The target is a NIPSNAP domain-containing protein from Actinomycetes. Its binding site is made mostly of loops beside a helix, and the binder is an antibody Fv.

Target sequence: MSYRHQILRNLKFGTLADFVGAEKEKNALRIQAGLTPYAIWSPAFGGLHHLVLEAEFESMAAFEAEHLAAKAIDGIAALNARQLECVIEGTAQDRMQRLSLEAGQA

Starting Fv: VH: EVQLVESGGGLVQPGGSLRLSCAASGFTFSDYIMNWVRQAPGKGLEWVGQIENKADGSTTHYAESVKGRFTISRDDSKNSLYLQMNSLKTEDTAVYYCARNAQDSFEGFDYWGQGTTVTVSS VL: DIVMTQTPLSLSVTPGQPASISCKSSQSLNVLEDRNFLNWVLQKPGQSPQRLIYEATNRDSGVPDRFSGSGSGTDFTLKISRVEAEDVGVYYCMQYLDTVTFGQGTKLEIK

The two are predicted to dock like this:
């Protein structure tokens, strides 16, 4: 796995369960379609409404193919809309990163 | 040792203002979410609001019953939490506690102060 | 808001007998990692509140093993296997998923 997509979301206070519930539904749809589900990373410190969603891909081409396939799944647009209502406006960020150095390399 | 010490309580008339303080010691104050909780005489506990740790931007959140009237702030250089209470009502009469979120976000409130009493009456 | 409902609101117990307190939440508290965002809190007479249980089942340091928390999701229980005189006070359940709400409290007295 050489590429990592991170989705950073700061949620309106009181919307954590709604956002996480929608992401679980999206993951069920992704798995059913043979696509990569996203992990949810919660803060170990601080407010739980500051989440990172993360998935790994072998290449940019693999990511782009899965992105297009996911957009075509019935129900994804509605779940995305539910999640958008939870997010503090102007704070959404995405990051795509490439592994440059393995942790065990001297 | 962790200590939380509230102060600033007193008698105030309806429509008045009062500022509470919570002095913290024994931990890196700026790393923690801090809360205000109140207890009216003979009643249960009611969450008033919280202020996030410095790294998360010290953002504030309030119970509906106090929104627009109460303001929570912190001064990390003084290890102090504050509650500014404006437009006070008789139903705001309570003992006010500060409480610390545990460092692990999954563990709730791990320390409480001794409380300070606010009485709102004519 | 997540409503927390405690039953009973009052208990009178003979020393050495068990006690049980129920707490129900209006929404599930184990949304993340199957960990439940619930504290049990004790307020002894004339004292400030203190945490007894975190994550529904874990005793805080120094809490006697006669106290146990159980349950998951929406239904939670605090049990005291043998009530002692020092256990008197008001017991609250508290959820902290993101907002914070308390149950009404259960006053425990010695008969």
């Amino acid at each position: 796995m050489s590429y990592r997509h991170q989705i950073l979301r700061n949620l309106k206070f009181g919307t954590l369960a709604d956002f996480v519930g929608a992401e679980k539904e999206k993951n069920a749809l992704r798995i059913q379609a043979g696509l990569t589900p996203y992990a949810i990373w919660s803060p170990a410190f601080g407010g739980l409404h500051h989440l990172v969603l993360e998935a790994e891909f072998e290449s940019m081409a693999a990511f782009e193919a899965e992105h297009l396939a996911a957009k075509a799944i019935d129900g994804i647009a509605a779940l995305n809309a539910r999640q958008l209502e939870c997010v503090i406006e102007g704070t959404a960020q995405d990051r795509m990163q490439r592994l440059s150095l393995e942790a065990g390399q001297a | 040792e962790v200590q939380l010490v509230e102060s600033g309580g007193g008698l105030v008339q309806p429509g008045g203002s009062l500022r509470l303080s919570c002095a913290a010691s024994g931990f890196t104050f700026s790393d923690y979410i801090m809360n205000w909780v109140r207890q009216a005489p003979g009643k249960g506990l009611e969450w008033v609001g919280q202020i996030e740790n410095k790294a998360d931007g010290s953002t504030t959140h309030y119970a509906e019953s106090v929104k627009g009237r109460f303001t929570i702030s912190r001064d990390d250089s003084k290890n102090s939490l504050y509650l500014q209470m404006n437009s006070l009502k008789t139903e705001d009469t309570a003992v006010y506690y500060c409480a610390r979120n545990a460092q692990d976000s999954f563990e709730g409130f791990d320390y409480w102060g001794q409380g300070t009493t606010v009485t709102v009456s004519s | 808001d997540i409503v927390m409902t405690q039953t009973p609101l009052s208990l009178s117990v003979t020393p050495g007998q068990p006690a049980s307190i129920s707490c129900k939440s209006s929404q599930s508290l184990n949304v993340l990692e199957d960990r439940n965002f619930l504290n049990w809190v004790l307020q002894k007479p004339g004292q400030s509140p203190q945490r007894l249980i975190y994550e529904a089942t874990n005793r805080d340091s120094g809490v006697p093993d006669r106290f146990s928390g159980s349950g998951s999701g929406t239904d939670f229980t605090l049990k005291i296997s043998r009530v002692e005189a020092e256990d008197v006070g008001v017991y609250y359940c508290m959820q902290y998923l993101d907002t914070v709400t308390f149950g009404q409290g259960t006053k425990l007295e010695i008969k």

On the target, the loop F13–T15 leads into a helix bearing L16, A17, V20 and K24, and a second loop, S42–H49, runs into a strand at H50. Antibody residues are marked heavy or light and numbered sequentially along each chain; unmarked residues are the target's. Structures and outcomes alike come from prediction, with nothing measured in a lab. Each variant is compared with the template, the best design so far.

## Variant 1: heavy I33L

Heavy I33, in CDR-H1, rests against target G46. What happens when it becomes leucine?

The substitution is predicted to be neutral, and the starting Fv remains the template. Leucine still meets G46, though heavy Q50 loses contact with F13. The two isomers seem to cover this glycine about equally well.

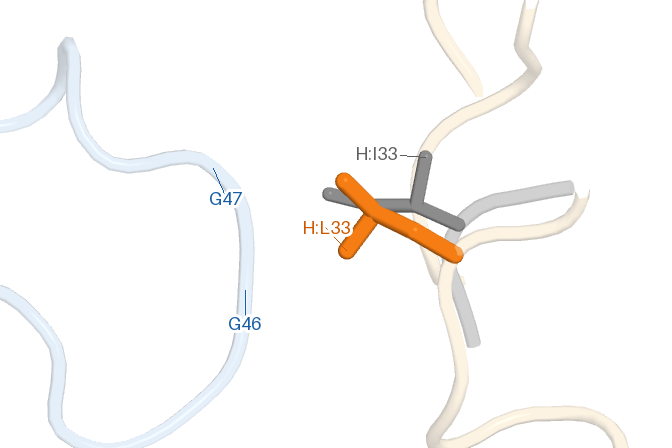
Heavy I33L beside target G46 and G47, with the old side chain gray, the new one orange and target residues blue. In every panel, a dashed line is a polar contact in that particular model; only those that persist from model to model count as bonds in the text.

## Variant 2: heavy S105G, light L32D and D98I

Heavy S105 hydrogen-bonds to the target backbone at A44 and G46, light L32 touches V20, and light D98 bonds to the backbone of G14, T15 and L16. How do glycine, aspartate and isoleucine fare in their places?

The variant comes out far behind in the prediction, and the model cannot place it reliably on the target. Removing hydrogen-bonding groups and setting a charge beside valine could both hurt, but the effects cannot be separated here.

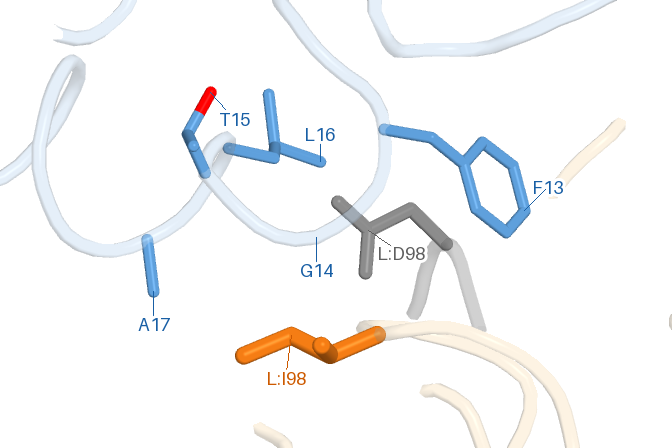
Light D98I, laid onto the template's pose, with target F13 through A17.

## Variant 3: heavy E52D

Heavy E52, in CDR-H2, forms hydrogen bonds with target H49 and H50. What does shortening it by one carbon do?

Predicted binding is about the same, and glutamate stays. Aspartate only grazes H49, and heavy F106 loses contact with S42. The histidine bonds apparently add little, perhaps because water can replace them.

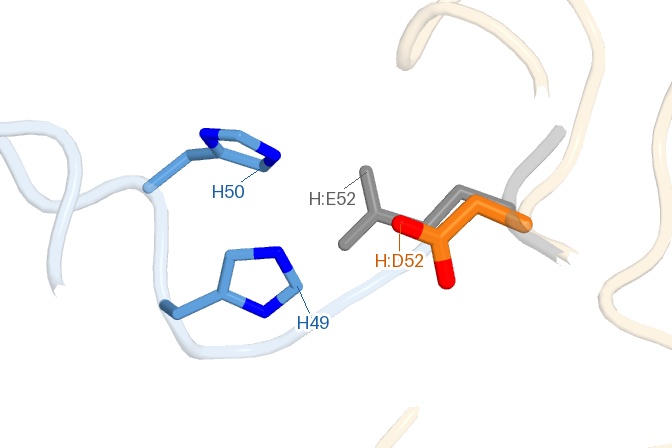
Heavy E52D with target H49 and H50.

## Variant 4: light L32N

Light L32, in CDR-L1, lies against V20 on the target helix. What follows from using asparagine, similar in size but polar?

This variant is predicted to bind more weakly. Asparagine finds no lasting partner, while heavy D56 comes away from H50 and heavy F106 from S42. An amide is probably poorly repaid for shedding water beside a hydrophobic surface.

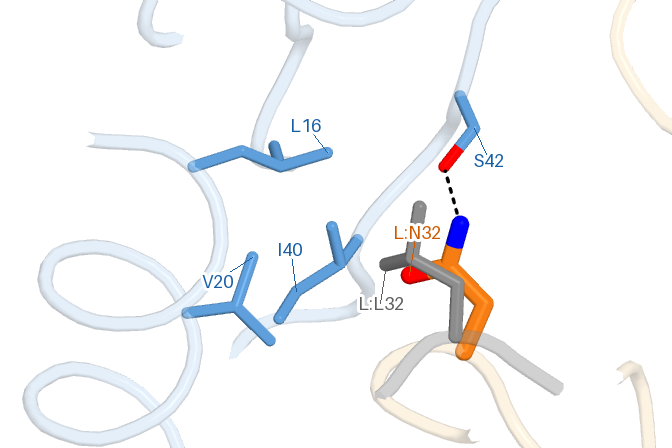
Light L32N near target L16, V20, I40 and S42.

## Variant 5: light T99V

Light T99, in CDR-L3, sits against target F13. Does exchanging its hydroxyl for a methyl group matter?

The variant comes out level in the prediction, so the template is unchanged. Valine keeps the F13 contact, although light L97 and light D98 no longer pack against L16. Touching this ring does not seem to require a hydroxyl.

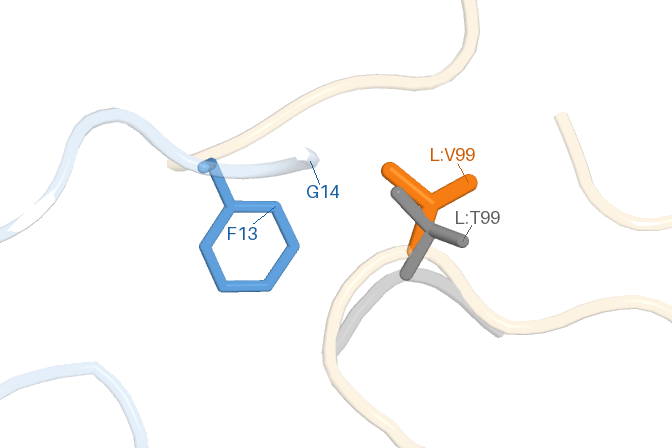
Light T99V beside target F13 and G14.

## Variant 6: heavy E52D, N53T and N101F

Heavy E52 bonds to target H49 and H50, heavy N53 skims G46 and G47, and heavy N101 has no regular target contact. What do the three substitutions do together?

The combination is predicted to be deleterious. Aspartate only brushes H50, and neither threonine nor phenylalanine engages the target. Heavy D56 loses its bond to the G47 backbone, and light D98 its bond to T15. Since heavy E52D alone is neutral, the cost probably involves one or both of the others.

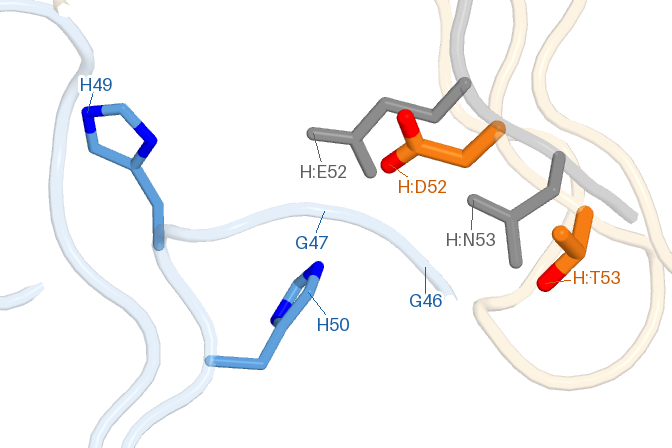
Heavy E52D and N53T with target G46, G47, H49 and H50.

## Variant 7: heavy I33Y, Q103E and D104M

All three positions face the target's second loop: heavy I33 touches G46, heavy Q103 touches F45, and heavy D104 just reaches A44. How do tyrosine, glutamate and methionine compare?

The variant is predicted to bind more tightly and becomes the template. Tyrosine covers G46 and G47 and bonds to the G47 backbone. Glutamate keeps the F45 contact and adds a main-chain hydrogen bond with G46, while methionine also settles against F45.

Nearby, heavy S105 trades its G46 bond for one to P43, and light L32 gains L16 and L48, though the bonds from heavy E52 to H49 and heavy D56 to G47 disappear. Glycines leave room for a flat ring, and methionine suits an aromatic neighbor, so fuller packing may explain the gain. No single substitution can be credited.

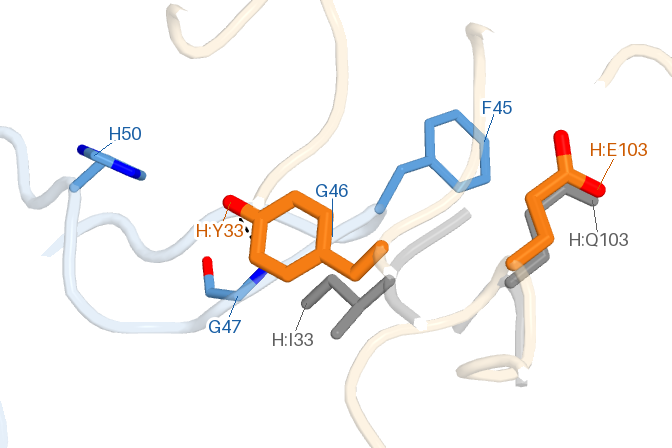
Heavy I33Y and Q103E with target F45, G46, G47 and H50.

## Variant 8: light V31I

Light V31, in CDR-L1, touches target A17, and its backbone hydrogen-bonds to K24. What does one more carbon do?

The substitution is predicted to be beneficial and is carried forward. Isoleucine has the same partners, so the contacts do not explain the gain. It may simply fill the space beside the helix more fully.

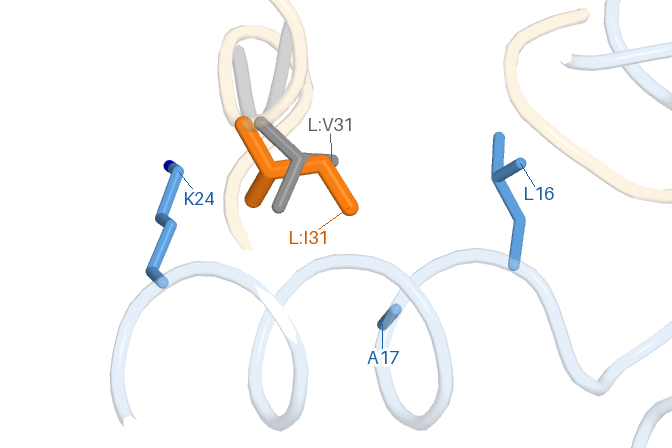
Light V31I beside target L16, A17 and K24.

## Variant 9: heavy Y33S and S105W, light D98Y

Heavy Y33 now covers target G46 and G47 and bonds to H50. Heavy S105 bonds to the P43 and A44 backbone, and light D98 to the G14–L16 backbone and H49. What if the first shrinks and the other two become aromatic?

By the model, this variant is far less likely to bind. Serine at heavy 33 loses touch with the target. Tryptophan keeps the P43 bond and leans on A44 and L48, while the light-chain tyrosine merely rests on A17. Lost hydrogen bonds on both target loops are a likely cause.

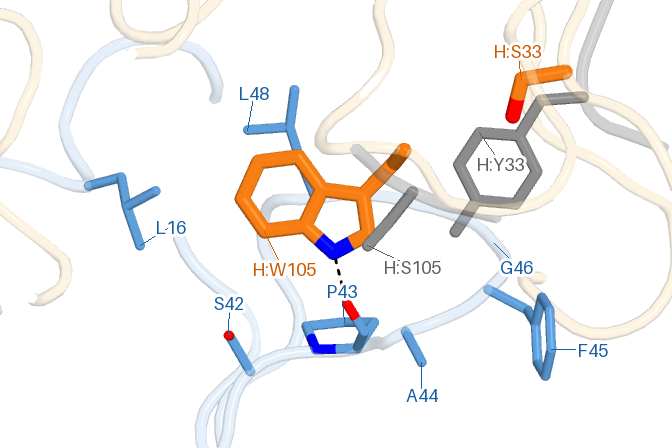
Heavy S105W and Y33S with target L16, S42 through G46, and L48.

## Variant 10: heavy M104R and S105G, light I31V

Heavy M104 lies against target F45, heavy S105 bonds to P43 and A44, and light I31 touches A17. What results from arginine, glycine and a return to valine?

Predicted binding is much weaker. Arginine still meets F45 and valine touches A17 and V20, but glycine makes none of serine's hydrogen bonds. That loss, perhaps with a floppier CDR-H3, is a plausible cause, although the variant also adds a positive charge and undoes a favorable substitution.

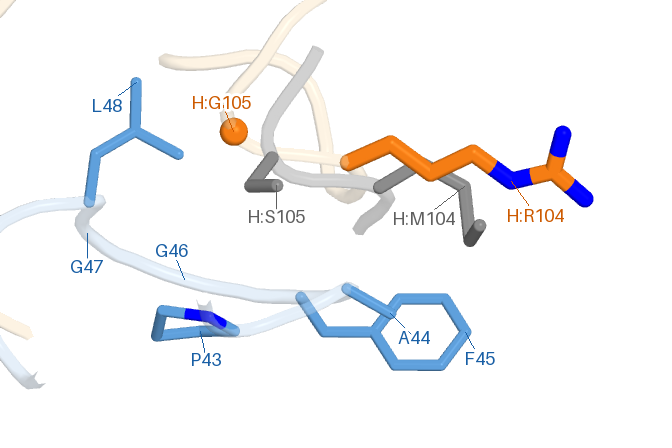
Heavy S105G and M104R along target P43 through L48.

## Variant 11: light T99S

Light T99 still contacts target F13. What happens when it keeps its hydroxyl and gives up its methyl group?

Serine comes out ahead in the prediction and joins the template. The F13 contact persists, light I31 gains L16, and light D98 now packs against H49. Valine, branched like threonine, is neutral on an earlier template, so removing the branch may be what lets neighboring residues settle closer.

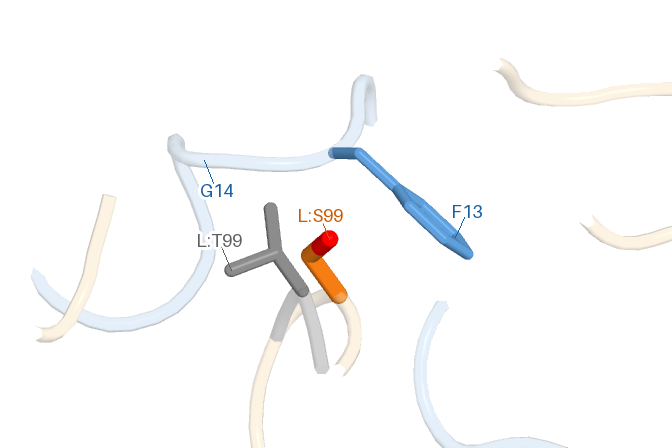
Light T99S beside target F13 and G14.

## Variant 12: heavy N101Y

Heavy N101, in CDR-H3, makes no consistent contact with the target. How does the larger tyrosine do?

It is predicted to be deleterious, so asparagine stays. Tyrosine does reach G46 and G47, and the contacts alone do not explain the loss. Variant 6 also carries an aromatic residue here and falls behind, which hints that a ring disturbs the antibody's own loop.

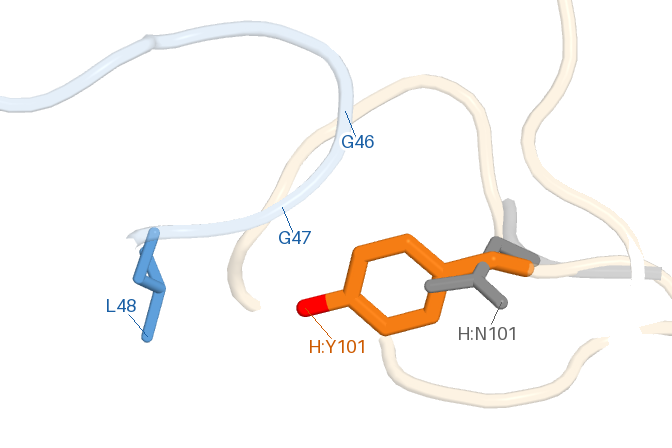
Heavy N101Y with target G46, G47 and L48.

## Variant 13: heavy S105W, light I31W and D98Y

Heavy S105 and light D98 bond to the backbone of the two target loops, and light I31 lies against L16 and A17. What comes of making all three aromatic?

The variant is predicted to bind far more weakly. No dependable arrangement of the complex emerges, so its contacts are unknown. Crowding and lost hydrogen bonds are both reasonable suspects.

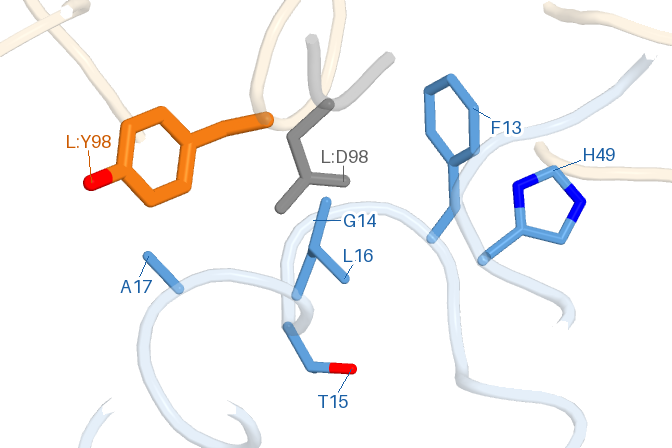
Light D98Y with target F13 through A17 and H49.

## Variant 14: heavy D56Y

Heavy D56, in CDR-H2, rests against target H50. Does replacing its charge with a ring change anything?

The substitution is predicted to be neutral and is not kept. Tyrosine also meets H50, while heavy S105 gains G47 and light I31 loses L16. This position seems to have spare room and little need for a charge.

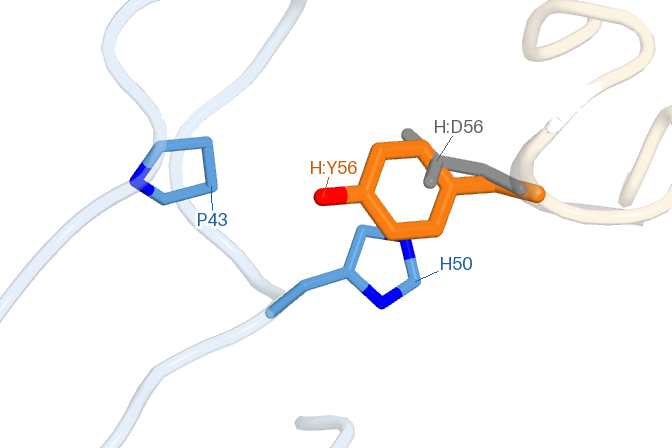
Heavy D56Y near target P43 and H50.

## Variant 15: light D98Y

Light D98, in CDR-L3, bonds to target H49 and the backbone of G14, T15 and L16. What does tyrosine do as the only substitution?

It comes out far behind in the prediction. Tyrosine touches A17 but makes none of those bonds, and light L32 loses L16. Backbone NH groups are exposed where a helix begins, and a compact carboxylate probably satisfies them as a ring cannot. This substitution could account for much of the loss in variants 9 and 13.

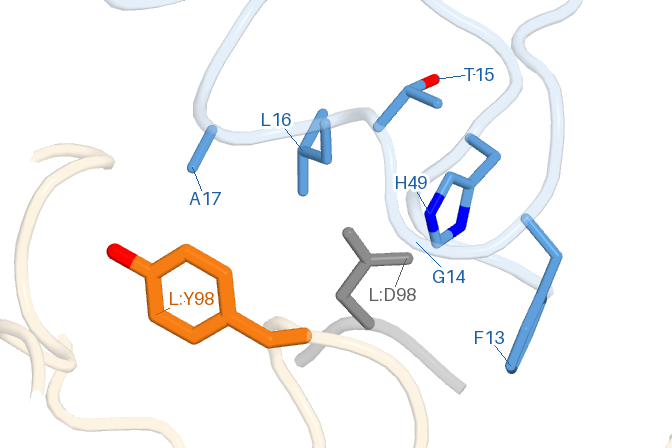
Light D98Y alone, with target F13 through A17 and H49.

## Variant 16: light D98Q

With light D98 again bonded to the target's G14–L16 backbone and H49, how does glutamine, polar but longer and uncharged, compare?

The model makes this variant far less likely to bind. Glutamine bonds to the backbone of G14 and A17 but misses T15, L16 and H49. Hydrogen-bonding ability alone seems insufficient: aspartate's charge, its length or both appear to matter.

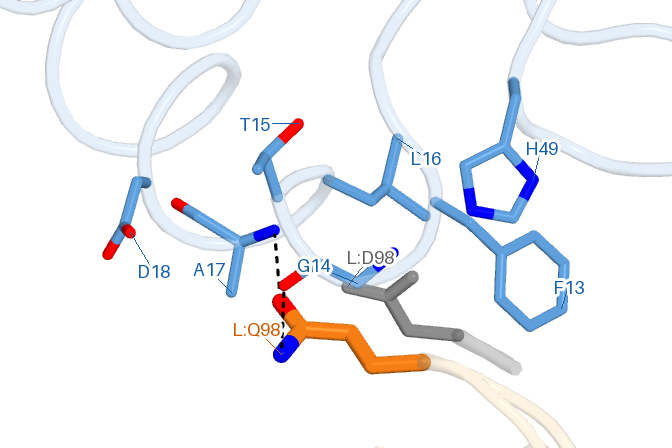
Light D98Q with target F13 through D18 and H49.

## Variant 17: heavy E103F

Heavy E103 lies against target F45 and shares a main-chain hydrogen bond with G46. What happens when phenylalanine takes its place?

Predicted binding is weaker, and glutamate stays. Phenylalanine preserves both interactions and heavy S105 gains contact with F45, but light I31 and light L32 both lose L16. The rigid ring may shift the Fv enough to loosen its fit against the helix.

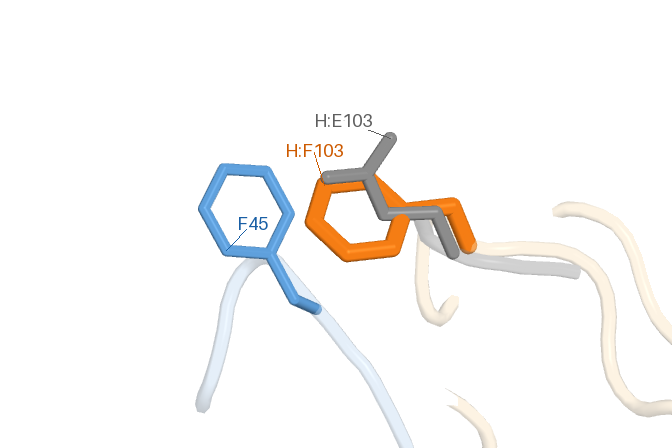
Heavy E103F beside target F45.

## The final design

The best design overall is variant 11, which comes out far ahead of the start in the prediction and has a confidently modelled interface. It carries heavy I33Y, Q103E and D104M with light V31I and T99S.

Final Fv: VH: EVQLVESGGGLVQPGGSLRLSCAASGFTFSDYYMNWVRQAPGKGLEWVGQIENKADGSTTHYAESVKGRFTISRDDSKNSLYLQMNSLKTEDTAVYYCARNAEMSFEGFDYWGQGTTVTVSS VL: DIVMTQTPLSLSVTPGQPASISCKSSQSLNILEDRNFLNWVLQKPGQSPQRLIYEATNRDSGVPDRFSGSGSGTDFTLKISRVEAEDVGVYYCMQYLDSVTFGQGTKLEIK

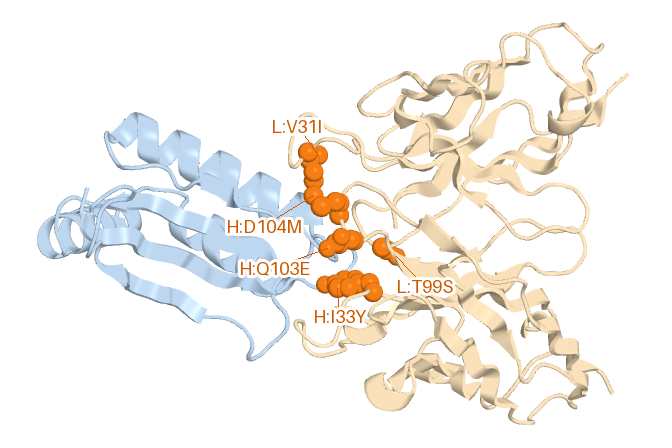
The whole final complex, with the target pale blue, the binder pale orange and side chains that differ from the start as orange spheres.

## What this target wants

The predictions favor short polar side chains that meet the target's exposed backbone. The clearest is aspartate at light 98, where the target helix begins. Serine at heavy 105 appears to serve likewise at P43 and A44, though it is only ever replaced alongside other residues.

Around these, the predictions favor close packing: isoleucine at light 31 and leucine at light 32 against the helix, and a small serine at light 99 beside F13. Along F45–G47, they favor heavy Y33, E103 and M104 as a set. Heavy 52 and heavy 56 each tolerate the one alternative tried.

They disfavor tyrosine or glutamine at light 98, a polar residue at light 32, and aromatic rings at heavy 101 or heavy 103, even where the ring keeps or adds contacts.